# Antibody variants against a dinitrogenase iron-molybdenum cofactor biosynthesis domain-containing protein

Target sequence: MKIAVSATGQNKESILDRRFGRCDYFLIFDTENGEVKAIGNNGVLSGGGAGIAAASQVIEENAEAIITGNLGPNAFELIEKAGIKSYSCVELPAFKAVEMLKENQLTEINTSGNAHNGMK

Starting antibody Fv, with each chain numbered sequentially: VH: EVQLVQSGAEVKKPGASVKVSCKASGYTVASRAMHWVRQAPGQGLEWIGGIPLFIDKIFYRRKFQGRVTMTADTSTSTVYMELSSLRSEDTAVYYCARKGEGIDAFHYWGQGTLVTVSS VL: DVQVTQSPSSLSASVGDRVTITCRSSESLLDEEGVNMLSWYLHKPGKAPQLLIYEASDRASGVPDRFSGSGSGTDFTLTISSLQPEDFATYYCQQYLSTPATFGQGTKVEIK

Folding the sequences together gives this model.
Amino acid sequence: MKIAVSATGQNKESILDRRFGRCDYFLIFDTENGEVKAIGNNGVLSGGGAGIAAASQVIEENAEAIITGNLGPNAFELIEKAGIKSYSCVELPAFKAVEMLKENQLTEINTSGNAHNGMK
Amino acid sequence: EVQLVQSGAEVKKPGASVKVSCKASGYTVASRAMHWVRQAPGQGLEWIGGIPLFIDKIFYRRKFQGRVTMTADTSTSTVYMELSSLRSEDTAVYYCARKGEGIDAFHYWGQGTLVTVSS
Amino acid sequence: DVQVTQSPSSLSASVGDRVTITCRSSESLLDEEGVNMLSWYLHKPGKAPQLLIYEASDRASGVPDRFSGSGSGTDFTLTISSLQPEDFATYYCQQYLSTPATFGQGTKVEIK
């Protein structure tokens, strides 16, 4: 199973970045062989649409699940359409987030947000 | 400790080029994007572009496209910004800047490099 | 390009005063993830800018509690609850929702 984690760095110990579209790295964990691949987020300096670009890139890596903090409505819809489940996690080492997913300890992100997210 | 140390002040004539260096320490320069920001006298801060060495893309503000080149030498942990076809309005203090970890704002700044363009 | 405009352009204040600076954006700075993409910087002549606030309200590491940010969408405020001698500087807001990142024109806080 391939699990993508939005991260602040390129090592499995790097802290999870709660920003999906604007993180510097995605860490791709392969639970079958225990390997971790770091990819740079191609959209890291893009203007609008950073979440869409990030989602597309993670989909191209054949991720089956995503662990992040927040997910915009457009990125969520693209990920959901690709059949990928997404999960919210607090800031902790990325490998710990993967362990928590395997133990069913993470909350699934299952709602698309409003484009006018005037959240308080 | 992250530190960004820039090259010294330069005086240039219109039409010339300038290459400003930014030497990074306290982290692996290839692991983070480096941004460049300038401030002309009496003006606000202006973003020029960014070079995220961990991907194969460099981003320039449109008004500088064609005149600016950003490069890096990872063996010396140094990022460069070169601005060509200089005009008097390019007189400014030029800063390199890096975003904080997990923060989409400029937490680390170089000390600035004054570039003066005069006839 | 997204424009951000500060008010006032300058102010005079005494140590201990409460200072309020506003930043208004031409477009909403809420991103798709519900984050306000606005930061505040302090800048003294001859020094590098210093990040104070990011995401509208989060203090950067090492920034004293007297600095606070608030607001959402298009209207944002930096507040200094009790001005200290080292706080006399020029303050900038910056939007980073869209490229190019743009800065306000600055607010100079001077000693009275």
């Amino acid at each position: 199973m391939k699990i993508a984690v939005s991260a602040t760095g390129q090592n499995k110990e790097s802290i999870l970045d709660r920003r999906f579209g604007r993180c510097d790295y995605f860490l791709i964990f392969d639970t079958e062989n225990g390997e971790v691949k770091a990819i740079g987020n191609n959209g890291v300096l893009s203007g609008g649409g950073a979440g869409i670009a990030a989602a597309s890139q993670v989909i191209e890596e054949n991720a089956e699940a995503i662990i992040t903090g927040n997910l915009g409505p457009n990125a969520f819809e693209l990920i959901e359409k690709a059949g990928i489940k997404s999960y919210s996690c607090v800031e902790l080492p990325a490998f710990k987030a993967v362990e928590m997913l395997k133990e069913n300890q993470l909350t699934e992100i299952n709602t698309s947000g409003n484009a006018h997210n005037g959240m308080k | 400790e992250v530190q960004l140390v820039q090259s010294g002040a330069e005086v240039k004539k219109p039409g010339a080029s300038v290459k400003v260096s930014c030497k990074a320490s306290g982290y692996t320069v290839a692991s983070r994007a480096m941004h460049w920001v300038r401030q002309a006298p009496g003006q606000g801060l202006e973003w020029i572009g960014g070079i995220p060495l961990f991907i194969d893309k460099i981003f320039y503000r449109r008004k500088f496209q064609g005149r600016v080149t950003m490069t890096a030498d990872t063996s010396t942990s140094t990022v460069y910004m070169e601005l060509s076809s200089l005009r008097s309005e390019d007189t400014a203090v030029y800063y390199c800047a890096r975003k904080g970890e997990g923060i989409d704002a400029f937490h680390y700044w170089g000390q600035g490099t004054l570039v003066t363009v005069s006839s | 390009d997204v424009q951000v405009t500060q008010s006032p352009s300058s102010l005079s204040a005494s140590v201990g005063d409460r200072v309020t600076i506003t930043c208004r954006s031409s477009e909403s700075l809420l991103d798709e993830e519900g984050v306000n993409m606005l930061s505040w910087y302090l800048h003294k002549p001859g020094k590098a800018p210093q990040l104070l606030i990011y995401e509208a309200s989060d203090r950067a590491s090492g920034v004293p509690d007297r600095f606070s940010g608030s607001g959402s969408g298009t209207d944002f405020t930096l507040t200094i609850s009790s001005l200290q001698p080292e706080d006399f500087a020029t303050y900038y807001c910056q939007q980073y929702l869209s490229t190019p990142a743009t800065f306000g024109q600055g607010t100079k806080v001077e000693i009275k």

Every structure and outcome here comes from a computational model, and none has been measured experimentally.

## H:p.Lys99Leu

Predicted binding remains comparable to that of the starting design after H:p.Lys99Leu (H: and L: mark the heavy and light chains; target residues have no prefix). In CDR-H3, the lysine only grazes target Val44 and Leu45, and the leucine makes no lasting contact.

Elsewhere, L:Tyr96 gains a backbone hydrogen bond to Arg22 and rests against Leu45, while H:Pro52 loses Val44. These shifts may offset one another. The starting design remains the best design so far.

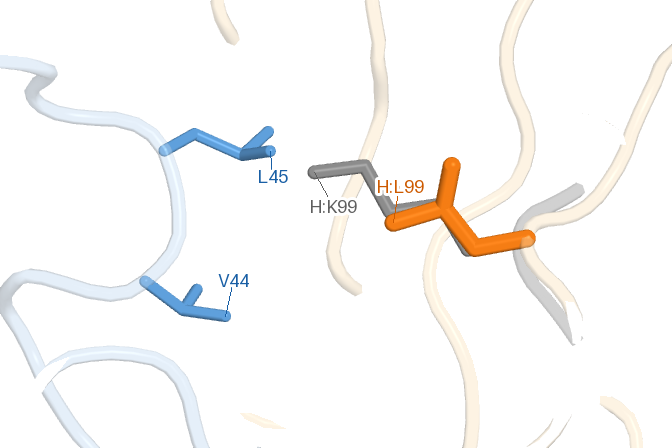
H:p.Lys99Leu beside target Val44 and Leu45, with the old side chain gray, the new one orange and target residues blue. Here and below, any dashes link polar atoms that lie close in one sampled model; a bond that most other predictions lack is treated as absent in the text.

## H:p.Phe54Arg

Against the best design so far, the H:p.Phe54Arg mutant loses heavily on predicted affinity. The phenylalanine in CDR-H2 lies against target Asp24, Tyr25, Gly40 and Val44. With arginine there, the model cannot place the antibody reliably.

Although Asp24 offers an opposite charge, a flexible, charged side chain is probably a poor substitute for a flat ring on this partly nonpolar surface. The edit is dropped.

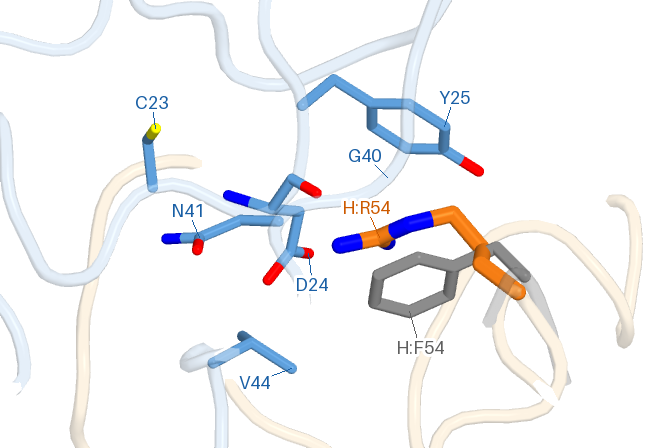
H:p.Phe54Arg overlaid on the earlier design's pose, near target Asp24, Tyr25, Gly40 and Val44.

## H:p.Gly50Arg/L:p.Leu97Ile

Mutant H:p.Gly50Arg/L:p.Leu97Ile behaves in the model as a severely compromised binder. Beforehand, H:Gly50 in CDR-H2 brushes target Leu45, and L:Leu97 in CDR-L3 hydrogen-bonds through its backbone to Arg22. The mutant has no dependable bound structure.

A bulky arginine could crowd Leu45, and a beta-branched isoleucine could strain the light-chain loop, but their effects cannot be separated. Neither edit is kept.

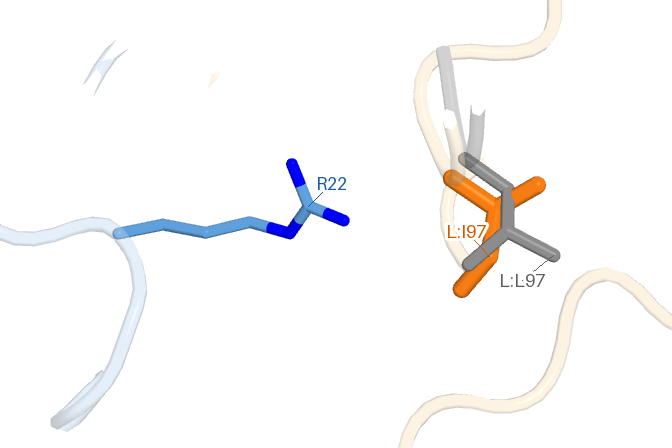
L:p.Leu97Ile overlaid on the earlier design's pose, with target Arg22.

## H:p.Gly102Gln

Computed binding after H:p.Gly102Gln is on par with that of the best design so far. The CDR-H3 glycine skims target Thr8, Asp17 and Arg19, whereas the longer glutamine settles against Thr8 and Asp17.

However, H:Arg32 loses its hydrogen bond to the Thr8 backbone, and L:Glu33 loses both its hydrogen bond and its packing with Phe20. The added contact seems to come at an equal cost, and glycine stays.

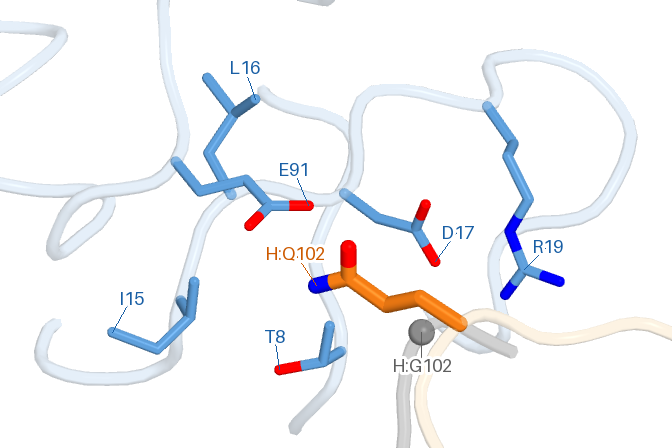
H:p.Gly102Gln among target residues including Thr8, Asp17 and Arg19.

## H:p.Glu101Lys

For H:p.Glu101Lys, the model expects binding to fall sharply. This CDR-H3 glutamate has only a glancing contact with target Thr8, yet the lysine mutant cannot be positioned with confidence.

The contacts do not explain so large a loss. One possibility is that reversing the charge is unfavorable near a target loop carrying Arg18, Arg19 and Arg22. Glutamate is retained.

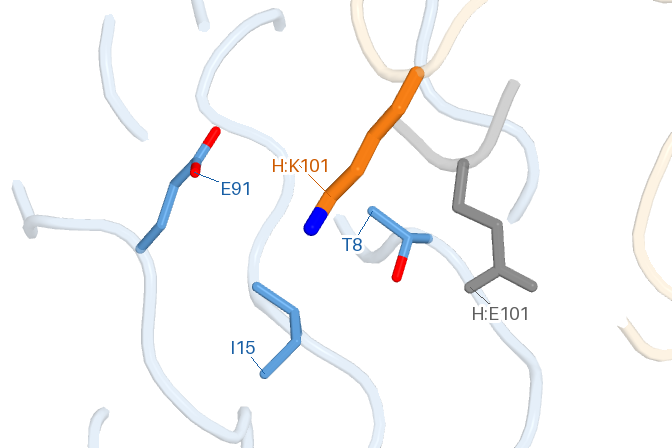
H:p.Glu101Lys with target Thr8, Ile15 and Glu91.

## H:p.Ile55Gln/H:p.Lys57Arg

Predicted affinity following H:p.Ile55Gln/H:p.Lys57Arg decreases greatly relative to the best design so far. In CDR-H2, H:Ile55 sits against target Gly40 and Asn42, while H:Lys57 just reaches Asn42. After the edits, the antibody's placement is uncertain.

Lysine to arginine preserves charge, so making the packed isoleucine polar is the more obvious suspect, though neither edit is tested alone. Both are discarded.

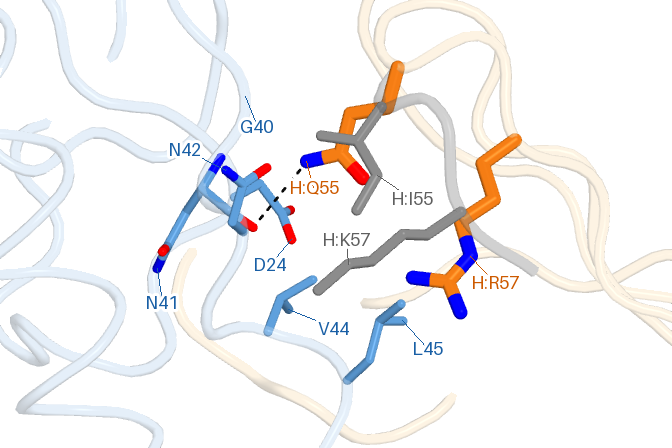
H:p.Ile55Gln/H:p.Lys57Arg near target Gly40, Asn42 and their neighbors.

## H:p.Arg32Gly

Modelled binding deteriorates severely after H:p.Arg32Gly. The CDR-H1 arginine forms a salt bridge with target Asp24 and a hydrogen bond to the Thr8 backbone. Glycine has no side chain to supply either, and no convincing complex emerges.

Losing both links at once, perhaps with added loop flexibility, is a plausible cause. Arginine stays.

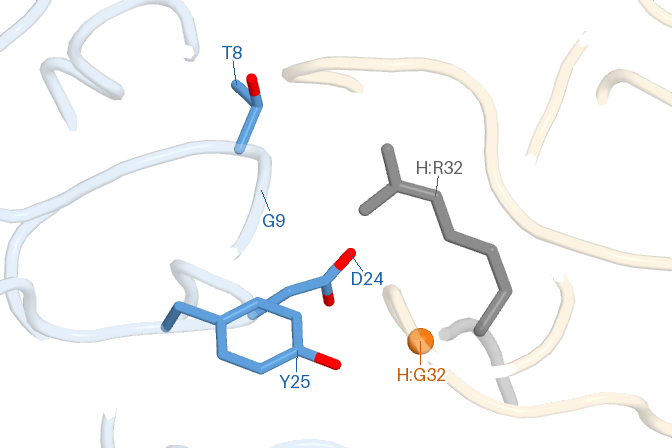
H:p.Arg32Gly with target Thr8, Gly9, Asp24 and Tyr25.

## L:p.Leu97Tyr/L:p.Ser98Asp

Against the best design so far, the L:p.Leu97Tyr/L:p.Ser98Asp mutant wins on predicted affinity. In CDR-L3, L:Tyr97 keeps the backbone hydrogen bond that leucine makes to target Arg22. Where L:Ser98 only grazes Gly47, L:Asp98 hydrogen-bonds to the Gly48 backbone.

Glycine-rich loops leave backbone amides accessible, and a carboxylate is a good acceptor for them. That may explain the gain, although the tyrosine could also contribute. Both edits are carried forward.

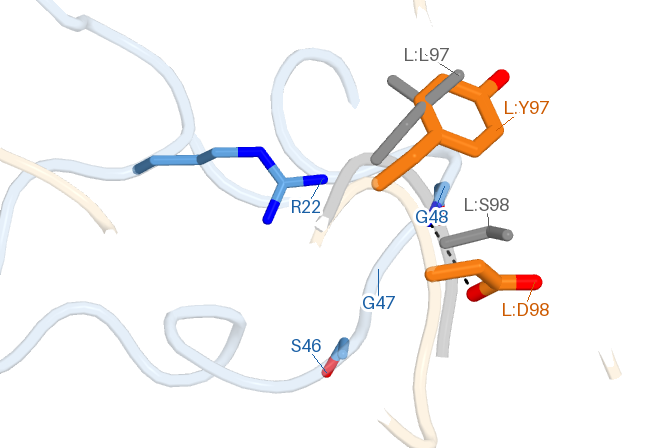
L:p.Leu97Tyr/L:p.Ser98Asp with target Arg22, Ser46, Gly47 and Gly48.

## L:p.Val35Phe

Mutant L:p.Val35Phe behaves as an improved binder in the prediction. The CDR-L1 valine has no consistent target contact, but phenylalanine reaches Arg18, Arg19 and Asn70. L:Glu55 also gains a salt bridge with Arg18, while packing is lost between H:Asp104 and Arg22 and between L:Glu32 and Gly72.

An aromatic ring can lie along an arginine's aliphatic stem or flat guanidinium group, which probably suits this patch. The edit joins the best design so far.

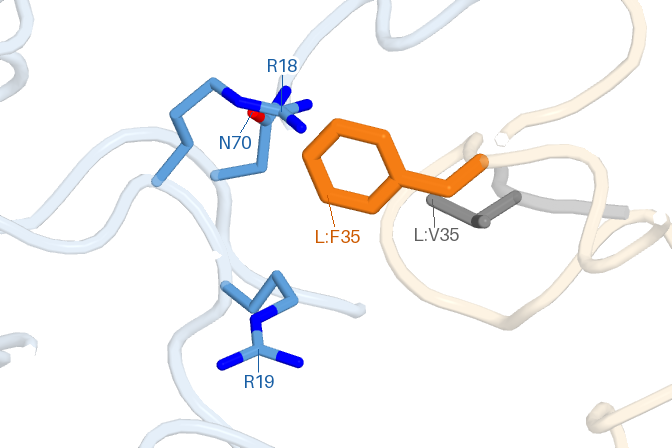
L:p.Val35Phe with target Arg18, Arg19 and Asn70.

## H:p.Ile103Phe

Expected binding after H:p.Ile103Phe matches that of the best design so far. At this CDR-H3 position, both isoleucine and phenylalanine make only marginal contact with target Arg19. The larger ring finds no extra packing and is not adopted.

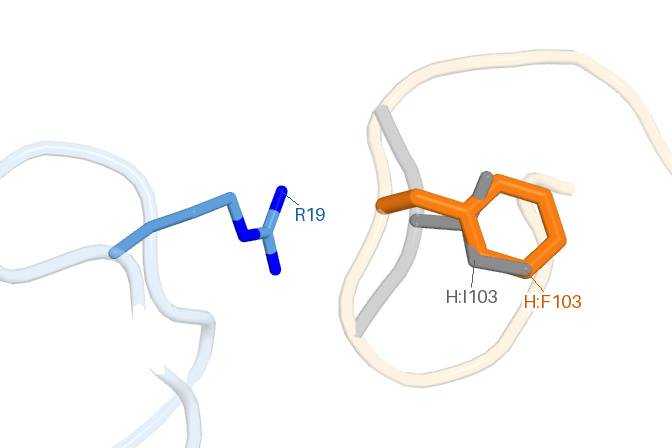
H:p.Ile103Phe beside target Arg19.

## H:p.His107Asp

For H:p.His107Asp, the model expects binding to hold. Neither residue at this CDR-H3 position steadily touches the target, but other contacts rearrange. H:Lys99 takes over the Asp24 salt bridge from H:Arg32, and H:Glu101 gains packing and a hydrogen bond with Thr8.

Meanwhile, H:Pro52 loses Leu45 and L:Glu55 loses its bridge to Arg18. The exchanges appear to balance, and histidine stays.

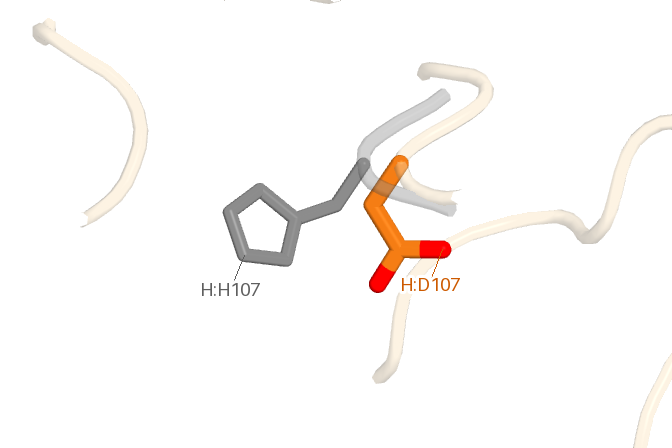
H:p.His107Asp, with no target residue near enough to draw.

## L:p.Asn36Asp

Computed affinity following L:p.Asn36Asp is maintained relative to the best design so far. Neither side chain at this CDR-L1 position engages the target consistently, so the new charge has no steady partner there. L:Glu32 regains its contact with Gly72 without evident benefit. The edit is left out.

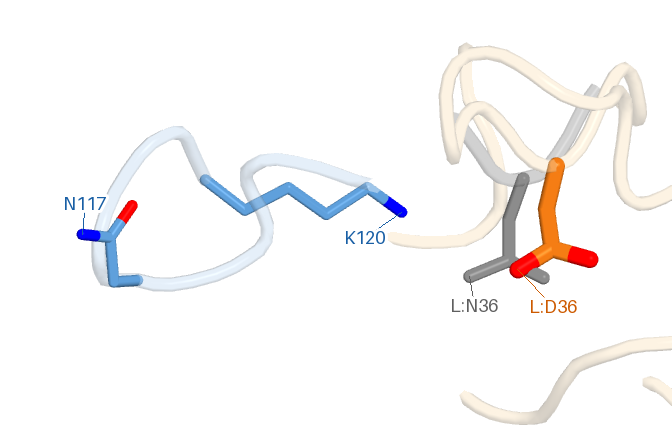
L:p.Asn36Asp with target Asn117 and Lys120.

## H:p.Phe54His/L:p.Thr99Tyr

Predicted binding remains comparable after H:p.Phe54His/L:p.Thr99Tyr. In CDR-H2, histidine keeps only Gly40 among the phenylalanine's target partners. In CDR-L3, tyrosine leans on Leu45, replacing threonine's hydrogen bond to that residue's backbone. H:Asp104 regains Arg22, while H:His35 loses Leu45 and H:Pro52 loses Val44.

Histidine may be tolerated where arginine is not because it is still a compact, flat ring, though the tyrosine could be masking a loss. Neither edit is carried forward.

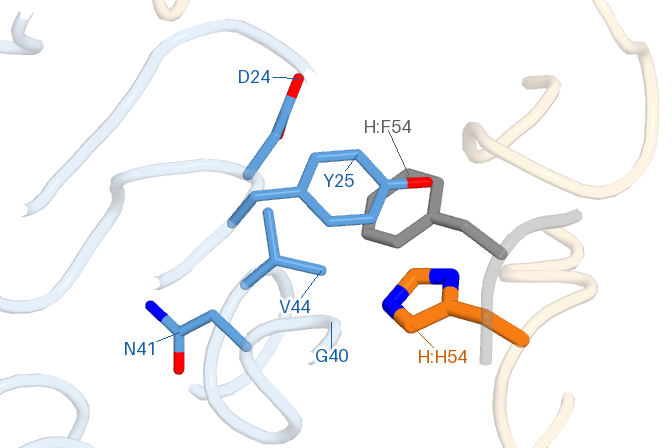
H:p.Phe54His with target Asp24, Tyr25, Gly40, Asn41 and Val44.

## L:p.Tyr96Ser

The L:p.Tyr96Ser mutant beats the best design so far on predicted affinity. The CDR-L3 tyrosine only brushes target Arg22, whereas the serine hydrogen-bonds to it through its own backbone.

A smaller side chain may let the loop settle more comfortably. The bond alone is probably not the whole explanation, since L:Tyr96 also forms it in the H:p.Lys99Leu mutant with no net gain. Serine is kept.

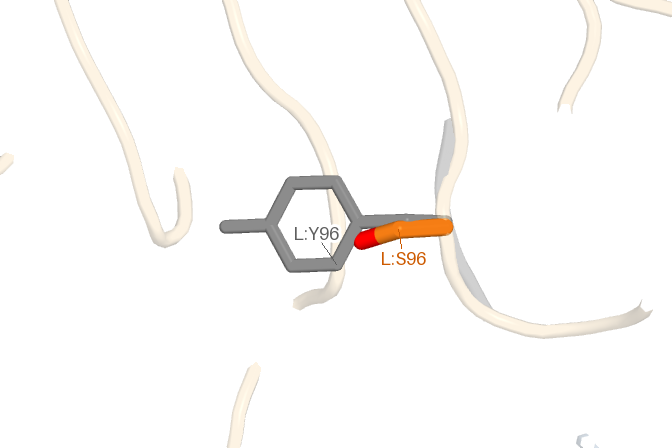
L:p.Tyr96Ser, with no target residue close enough to show.

## H:p.Ile103Phe with L:Ser96 in place

In this background, mutant H:p.Ile103Phe is modelled as a binder equivalent to the best design so far. Once more, both CDR-H3 side chains merely skim target Arg19.

H:Pro52 loses Val44, H:Phe54 loses Gly40, and L:Asp58 loses a salt bridge with Lys120, all without a clear predicted penalty. Isoleucine stays.

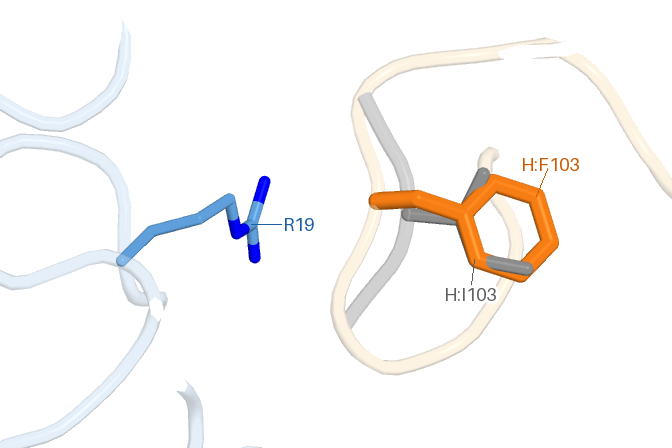
H:p.Ile103Phe next to target Arg19.

## The best design and what the predictions favor

The best design overall carries L:p.Val35Phe/L:p.Tyr96Ser/L:p.Leu97Tyr/L:p.Ser98Asp. It is predicted to bind far better than the start, with a confidently modelled interface.

Its sequence: VH: EVQLVQSGAEVKKPGASVKVSCKASGYTVASRAMHWVRQAPGQGLEWIGGIPLFIDKIFYRRKFQGRVTMTADTSTSTVYMELSSLRSEDTAVYYCARKGEGIDAFHYWGQGTLVTVSS VL: DVQVTQSPSSLSASVGDRVTITCRSSESLLDEEGFNMLSWYLHKPGKAPQLLIYEASDRASGVPDRFSGSGSGTDFTLTISSLQPEDFATYYCQQSYDTPATFGQGTKVEIK

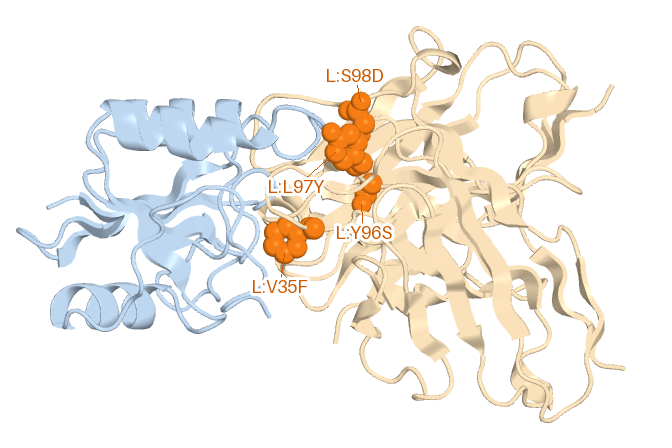
The whole final complex, with the target pale blue, the binder pale orange and side chains that differ from the start as orange spheres.

On the heavy chain, the predictions favor keeping H:Arg32 opposite Thr8 and Asp24, and a largely nonpolar CDR-H2 surface over Tyr25 and the stretch from Gly40 to Leu45. That surface combines a ring at H:Phe54 with H:Pro52, H:Ile55 and H:Phe59.

Around the target's arginine-rich loop, they favor an aromatic L:Phe35 and well-placed acids. H:Asp104 pairs with Arg19 and Arg22, L:Asp31 with Arg22, and L:Glu55 with Arg18, while L:Glu33 bonds to the backbone of Phe20 and Gly21. In CDR-L3, they favor a small L:Ser96 and the L:Tyr97/L:Asp98 pair, which together provide hydrogen bonds to Arg22 and Gly48.

Bulk at H:Ile103, or extra acids with no target partner, bring no predicted gain. The predictions argue against removing the H:Arg32 side chain, putting a positive charge in place of H:Phe54 or H:Glu101, and making either paired change H:p.Gly50Arg/L:p.Leu97Ile or H:p.Ile55Gln/H:p.Lys57Arg.